Scientist: The target is a Fur family transcriptional regulator from Klebsiella pneumoniae: MIESKKIRISPLRERVYNFVSHAKEKGPSAYQILELMKKYNPNAKPATVYRSLDYLQQAGIIVKIECCSKFIKKNNLSSDV

The starting antibody, numbered sequentially along each chain, is: VH: QVQLVQSGAEVKKPGSSVKVSCKASGGSISSGIVSWVRQAPGQGLEWMGWIYGSYRYANYAQKFQGRVIITADESSNTAYMELNSLKSEDTAVYYCAKEPPPDLDDYSDDDSIYFGIWGQGTMVTVSS VL: DIVLTQTPLSLPVSLGDQASISCRSSQSLLDEYGNNNLHWYLQKPGQSPKLLIYKASNRASGVPDRFSGSGSGTDFTLKISRVEAEDLGVYFCSQSLDESNITFGAGTKLELK

Predicted structure:
Amino acid sequence: MIESKKIRISPLRERVYNFVSHAKEKGPSAYQILELMKKYNPNAKPATVYRSLDYLQQAGIIVKIECCSKFIKKNNLSSDV
Amino acid sequence: QVQLVQSGAEVKKPGSSVKVSCKASGGSISSGIVSWVRQAPGQGLEWMGWIYGSYRYANYAQKFQGRVIITADESSNTAYMELNSLKSEDTAVYYCAKEPPPDLDDYSDDDSIYFGIWGQGTMVTVSS
Amino acid sequence: DIVLTQTPLSLPVSLGDQASISCRSSQSLLDEYGNNNLHWYLQKPGQSPKLLIYKASNRASGVPDRFSGSGSGTDFTLKISRVEAEDLGVYFCSQSLDESNITFGAGTKLELK
């Protein structure tokens, strides 16, 4: 709790972090985070979420769980490719 | 540190297709946005589209929708741009360009696309 | 489409001059987070474009401090305090407010008198 407040991140990145940190034990996918973001900002875009997740991973604040919550699900990206 | 090296020049006939490659070194092609921008001789810059490879998400400029396919292959660390149904006005230098690495000390950097890393360009000439 | 209008299209200078290049947008580039989604690139003859300024006023790594960007909303300016020979080329502004339709200005050619 206190550790998450030490970092200086933008409000956008902080909102993404809060969705990850408050999620159930499995953690959210990028698609789930985008849907949650759209409740705050209907204009939220996938690239915005992707950039925030990559930043938080590089900063060592979140990790991607490959085995249990696959990040790249068909529903998230398949229609655009 | 990240560098982008593109495939060599190509001469194509009208109606054919071209596929230009963009290989990354010093970083992952799929980490962040890779954009394709072209420049006809003596003209300005024209954005064609981009891909966020690790999320398999692409956007295309309306002008090129249906003619361009942008892909990224993590195993070869290479992005590709394929342009179909070539016309003489597609004669241009084609650039790949990539976001700079995240600056962890830049508090304001989280929602704007700009390109700090550019490939050397690939000349594509379309002539009969 | 967001149209970017650069002025002048050609800017003849002498080395050591101050240069000023304008980019005007057909709509505000200021997003809800307070960022101006306007960027400046320099293309030297025979070279790929290079990023100079991002988000209106931030110098990219390795860019000399004689380059500065300013402006907000619809009106943006790139200034070069003392033009050097290596600064010659074509300057492009670009907007990424609409990430699905990134656009460029027509360019400003900085050239010797």

Colleague: Every structure and effect here comes from computational prediction rather than measurement.

Scientist: Is heavy D109F with heavy D111L a predicted upgrade over the starting template?

Colleague: No, it's a downgrade. Heavy D111 hydrogen-bonds to target T48 and forms a salt bridge with R51; leucine can do neither and rests against target L12. Heavy position 109 loses its faint contact with target R13. Losing the charge pair may matter, but the mutations' effects can't be separated.

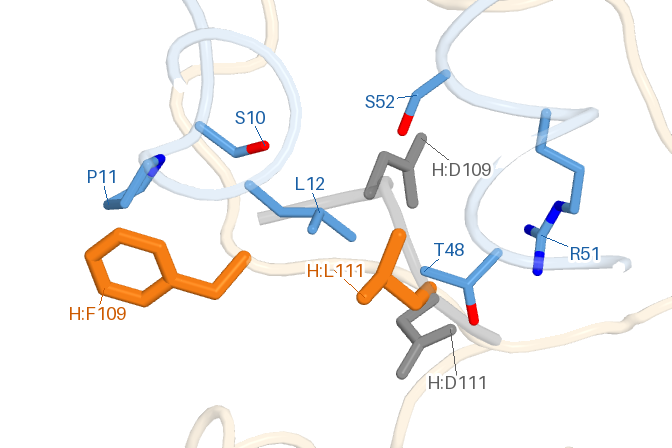
Heavy D109F and D111L near target L12, T48 and R51, with the old binder overlaid on the new pose, old side chains gray, new ones orange and target residues blue. Here and below, any dashes link polar atoms that lie close in one sampled model; the text goes by what most predictions agree on, which may be fewer bonds.

Scientist: Should heavy Y52F with light Y33A keep, gain or lose binding?

Colleague: It's likely to lose binding. Heavy Y52 lies against target Y50, R51 and D54, hydrogen-bonding to D54, while light Y33 contacts target L12. The variant removes a hydroxyl from one and the ring from the other. Its pose is too uncertain to say which matters.

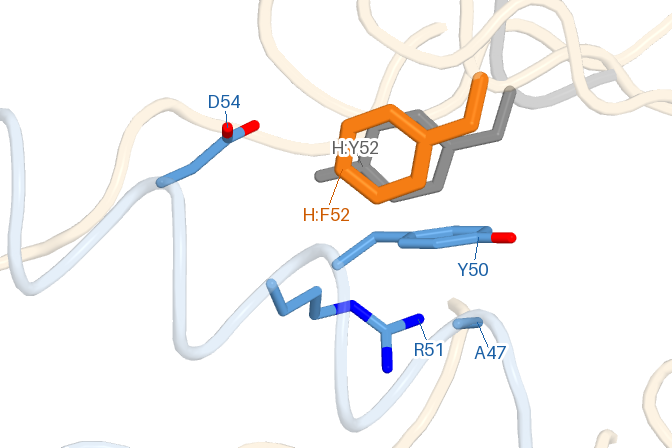
Heavy Y52F near target Y50, R51 and D54.

Scientist: Will heavy Y52K let the binder engage more strongly?

Colleague: No, much less strongly in the prediction, with no reliable pose. Lysine could in principle pair with target D54, but it lacks the ring and brings positive charge near target R51.

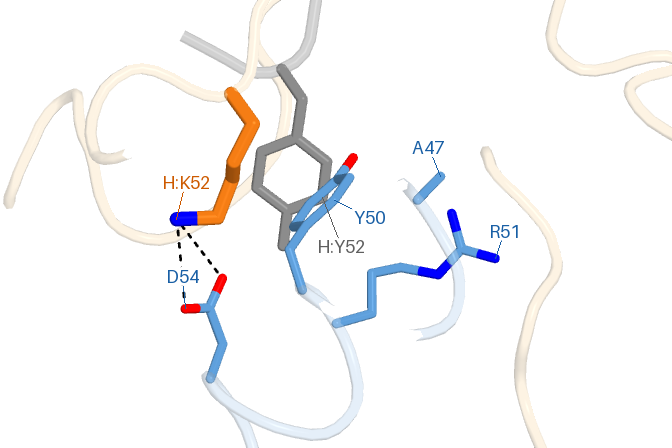
Heavy Y52K near target Y50, R51 and D54.

Scientist: Where does light E32S land relative to the template?

Colleague: On par, as modelled. The CDR-L1 glutamate hydrogen-bonds to target N41, which serine only grazes. Heavy S112 gains a backbone hydrogen bond to target R51, so the lost bond may be dispensable or offset.

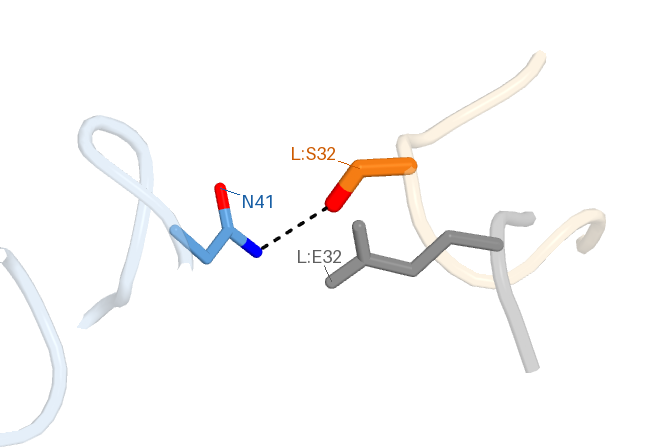
Light E32S beside target N41.

Scientist: Is heavy I29V an upgrade?

Colleague: No, a predicted sideways move. Neither residue at this CDR-H1 position makes lasting contact with the target.

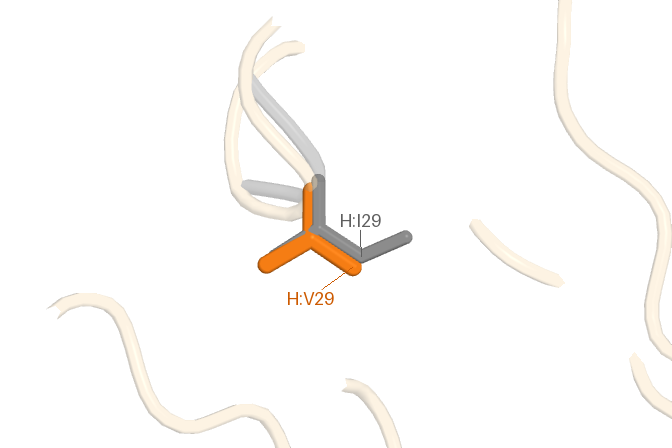
Heavy I29V, with no target residue close enough to show.

Scientist: What is expected for binding with heavy Y52K plus heavy S112R?

Colleague: A large loss, with no dependable pose. Heavy S112 sits at the edge of target R51, where arginine could be repelled, but Y52K causes a large drop even alone.

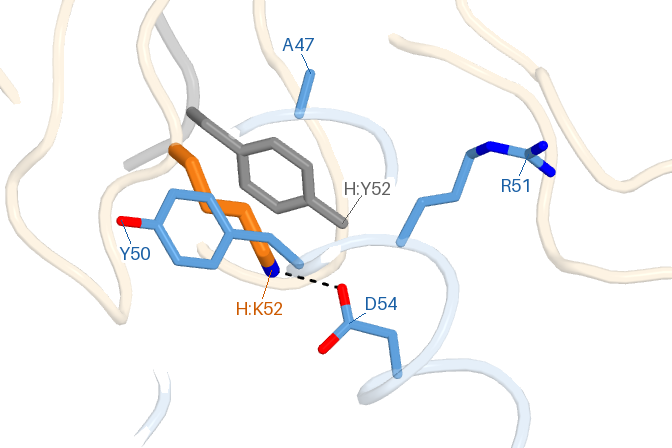
Heavy Y52K near target A47, Y50, R51 and D54.

Scientist: Will heavy Y57D with heavy Y107D tighten the grip?

Colleague: No, it's predicted to hold about as strongly. Heavy Y57 lies against target P46 and Y50; aspartate keeps only Y50 but adds a hydrogen bond to it. Heavy position 107 goes from covering target R8, I9 and S10 to just R8. Both rings seem replaceable.

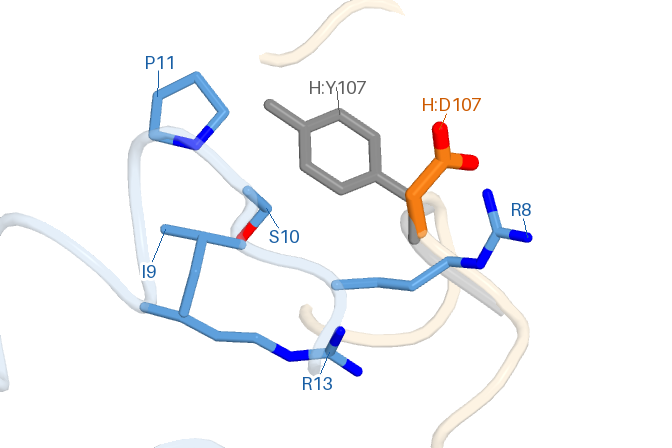
Heavy Y107D near target R8, I9 and S10.

Scientist: Where does light D98S fall?

Colleague: Level with the template in the prediction. The CDR-L3 aspartate only brushes target K45. With serine that contact disappears, as does light E99's with K45, while heavy S112 gains its bond to target R51.

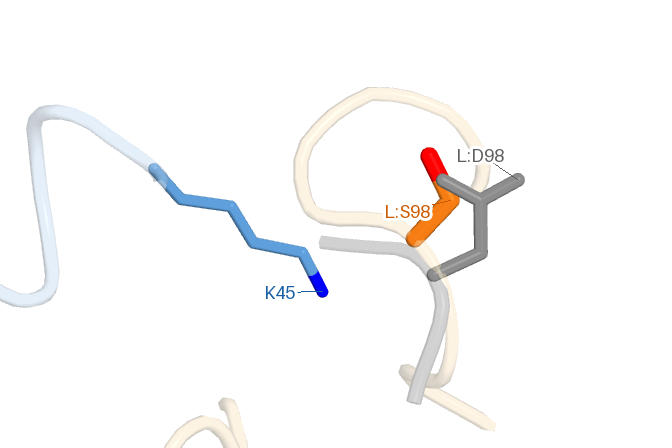
Light D98S near target K45.

Scientist: Does heavy R56V improve on the template?

Colleague: No, it's computed as a sideways move. Although this position is in CDR-H2, neither side chain consistently reaches the target.

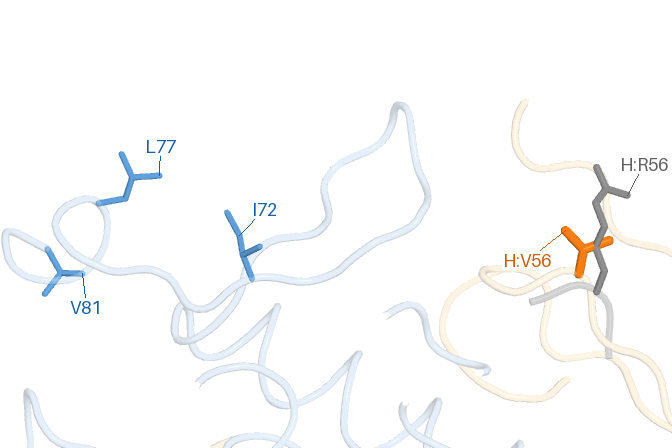
Heavy R56V with target I72, L77 and V81.

Scientist: Does heavy S54W with heavy D110W keep, gain or lose binding?

Colleague: It likely loses binding. Heavy S54 skims target D54, and heavy D110 skims target R13 and R51. Tryptophans might crowd these charged spots, but the pose is too doubtful to tell.

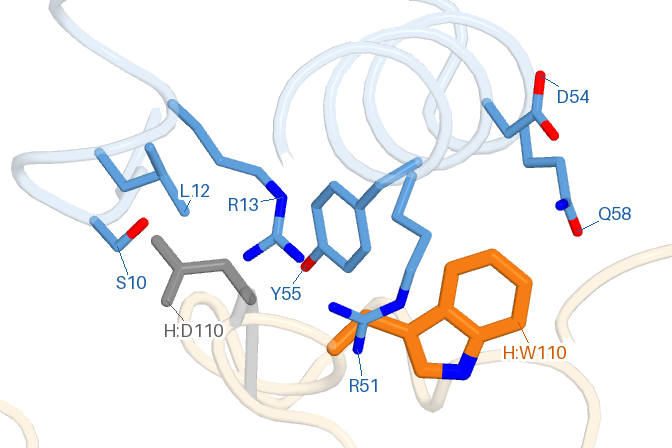
Heavy D110W near target R13, R51 and Y55.

Scientist: Will light E32R engage the target more strongly?

Colleague: Yes, more strongly by prediction, and it becomes the template. Arginine trades the hydrogen bond with target N41 for one to the backbone of N43. Heavy D111 shifts its packing from target T48 to K45, heavy S112 bonds to target R51, and light Y33 eases away from target L12. Serine brought no gain here, so arginine's reach as a hydrogen-bond donor probably matters more than removing the acid.

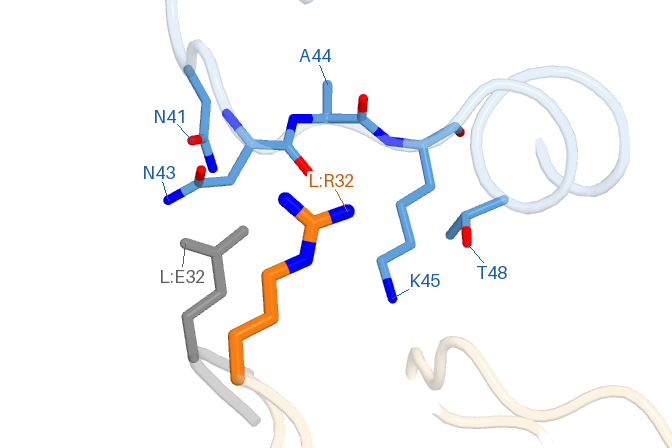
Light E32R near target N41, N43 and K45.

Scientist: Where does heavy Y107D alone land against this template?

Colleague: On par, as computed. Tyrosine and aspartate both rest against target R8, so the ring appears to add little.

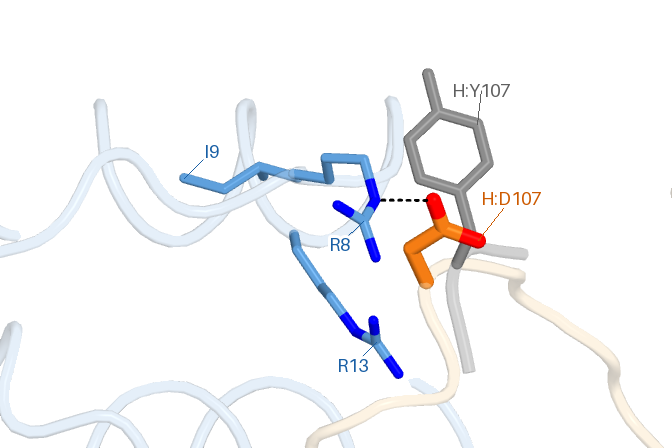
Heavy Y107D near target R8, I9 and R13.

Scientist: Is heavy Y55K with heavy D111Q an upgrade?

Colleague: No, a steep predicted downgrade, without a trustworthy pose. Heavy Y55 nestles against target A30, Y50, L53 and D54 and hydrogen-bonds to D54 and Q57. Heavy D111 contacts target K45 and bonds to T48. Losing either the ring or the negative charge could be responsible.

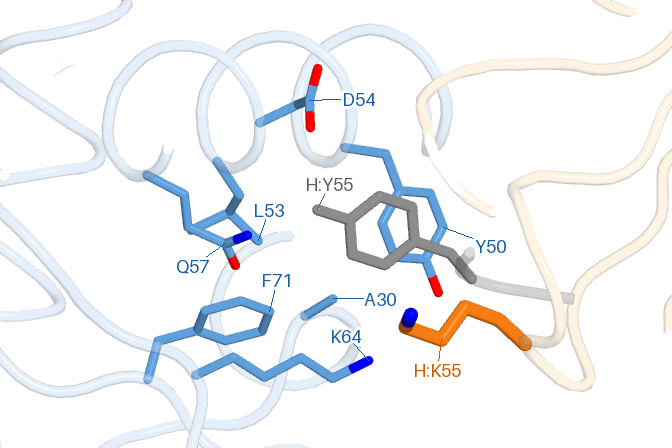
Heavy Y55K near target A30, Y50, L53, D54 and Q57.

Scientist: How is binding expected to change with heavy Y52V?

Colleague: It's likely to fall sharply, and the pose becomes uncertain. Here the tyrosine hydrogen-bonds to target D54 and the backbone of R51 while lying against Y50. Valine is short and has no hydroxyl, so hydrophobicity alone seems insufficient.

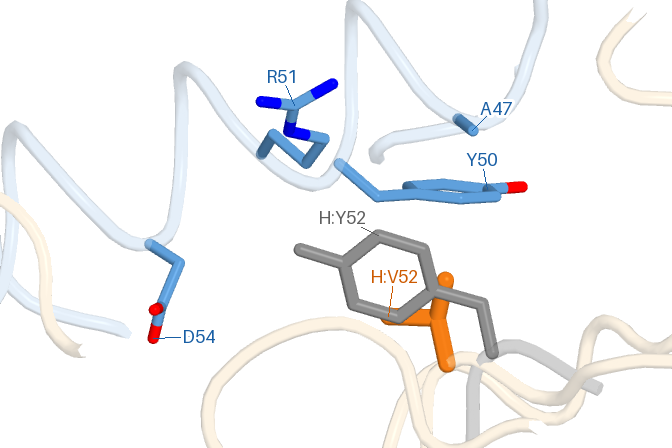
Heavy Y52V near target Y50, R51 and D54.

Scientist: Will heavy P102I with light Y33F strengthen engagement?

Colleague: Yes, the prediction is stronger, and both join light E32R in the template. The CDR-H3 proline hardly reaches target Q58, whereas isoleucine fits against D54, Y55 and Q58. Light F33 settles onto target L12, which the tyrosine was only grazing. Heavy D110 gains a backbone bond to target R51, though light R32 loses its bond to N43. Closer nonpolar packing is a plausible explanation, but neither mutation can take sole credit.

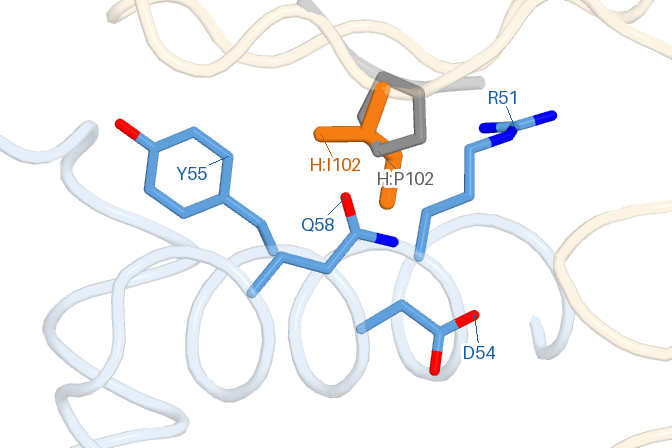
Heavy P102I near target D54, Y55 and Q58.

Scientist: Where does light N37S with light A60D land?

Colleague: On par in the modelling. Neither position holds contact with the target before or after. Heavy Y52 loses its bonds to the target backbone and heavy D110 its bond to R51, without evident cost.

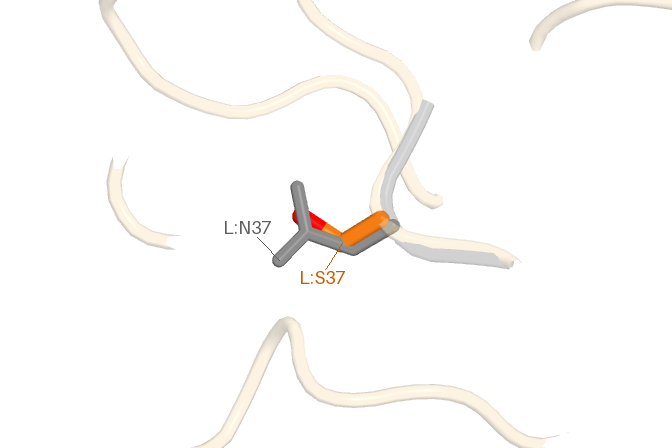
Light N37S, with no target residue close enough to show.

Scientist: Is heavy A58T with heavy Y107D a step up?

Colleague: No, a predicted step sideways. Heavy position 58 makes no stable target contact either way. Heavy D107 only skirts target R8, S10 and R13, where tyrosine rested on R8, and heavy D110's bond to R51 disappears.

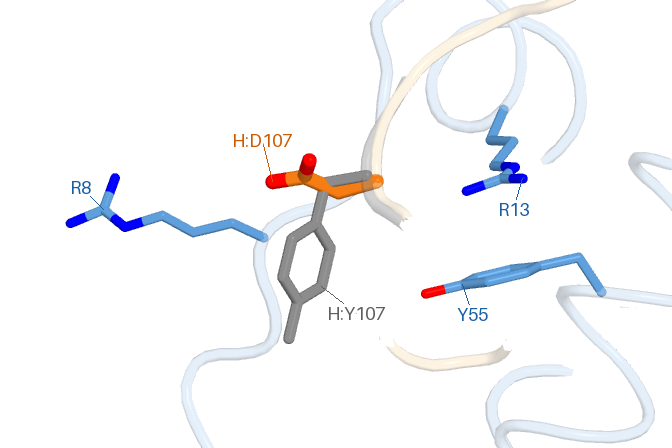
Heavy Y107D near target R8, R13 and Y55.

Scientist: Should heavy D111Y with light E99F keep, gain or lose binding?

Colleague: It's expected to lose binding. Heavy Y111 lies against target A47, T48 and R51 but lacks the aspartate's hydrogen bond to T48. Light F99 keeps contact with target K45 and adds A47, which heavy W50 no longer touches. Removing two acids beside target K45 may outweigh the added packing.

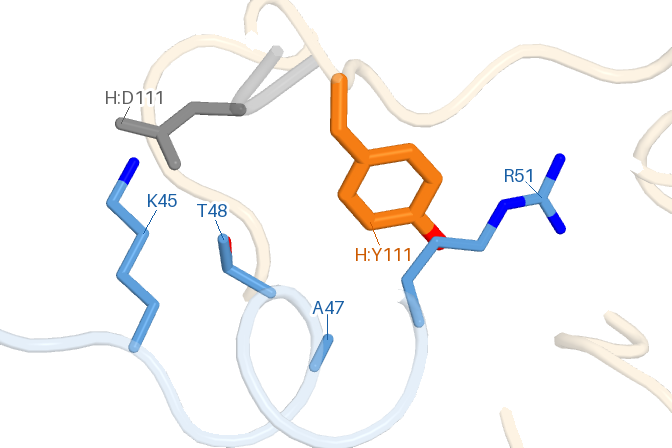
Heavy D111Y near target K45, A47, T48 and R51.

Scientist: Which design comes out best overall?

Colleague: The one carrying heavy P102I, light E32R and light Y33F. Its predicted binding is far better than the start's, with moderate confidence in the interface: VH: QVQLVQSGAEVKKPGSSVKVSCKASGGSISSGIVSWVRQAPGQGLEWMGWIYGSYRYANYAQKFQGRVIITADESSNTAYMELNSLKSEDTAVYYCAKEPPIDLDDYSDDDSIYFGIWGQGTMVTVSS VL: DIVLTQTPLSLPVSLGDQASISCRSSQSLLDRFGNNNLHWYLQKPGQSPKLLIYKASNRASGVPDRFSGSGSGTDFTLKISRVEAEDLGVYFCSQSLDESNITFGAGTKLELK

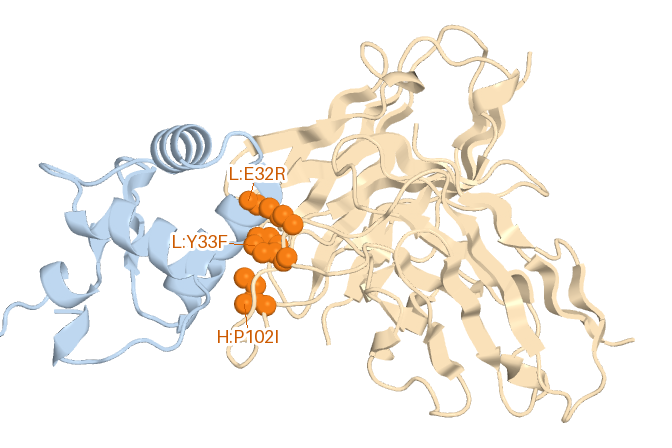
The whole final complex, with the target pale blue, the binder pale orange and side chains that differ from the start as orange spheres.

Scientist: What does this target want from a binder?

Colleague: The predictions favor tyrosines at heavy 52 and 55, covering the target helix around Y50 and hydrogen-bonding to D54. The evidence is clearest at heavy 52, where lysine and valine each bring a large predicted loss.

They also favor nonpolar packing: heavy I102 and L104 against target Y55 and Q58, light F33 against target L12, and heavy W50 against target A47. Acids suit the basic patch, with heavy E99 pairing with target R51, and heavy D111 and light E99 beside K45. Heavy E99, L104 and W50 are never varied, so their case rests on contacts alone. Arginine is favored at light 32, although its hydrogen bond doesn't persist.

Heavy 29, 56, 57, 58 and 107 and light 37, 60 and 98 tolerate the mutations tried, without predicted gain. Avoid replacing heavy Y52, and be wary of losing heavy Y55, putting tryptophans at heavy 54 and 110, or removing heavy D111. Every variant lacking that aspartate is predicted to bind less well, though each also carries a second mutation.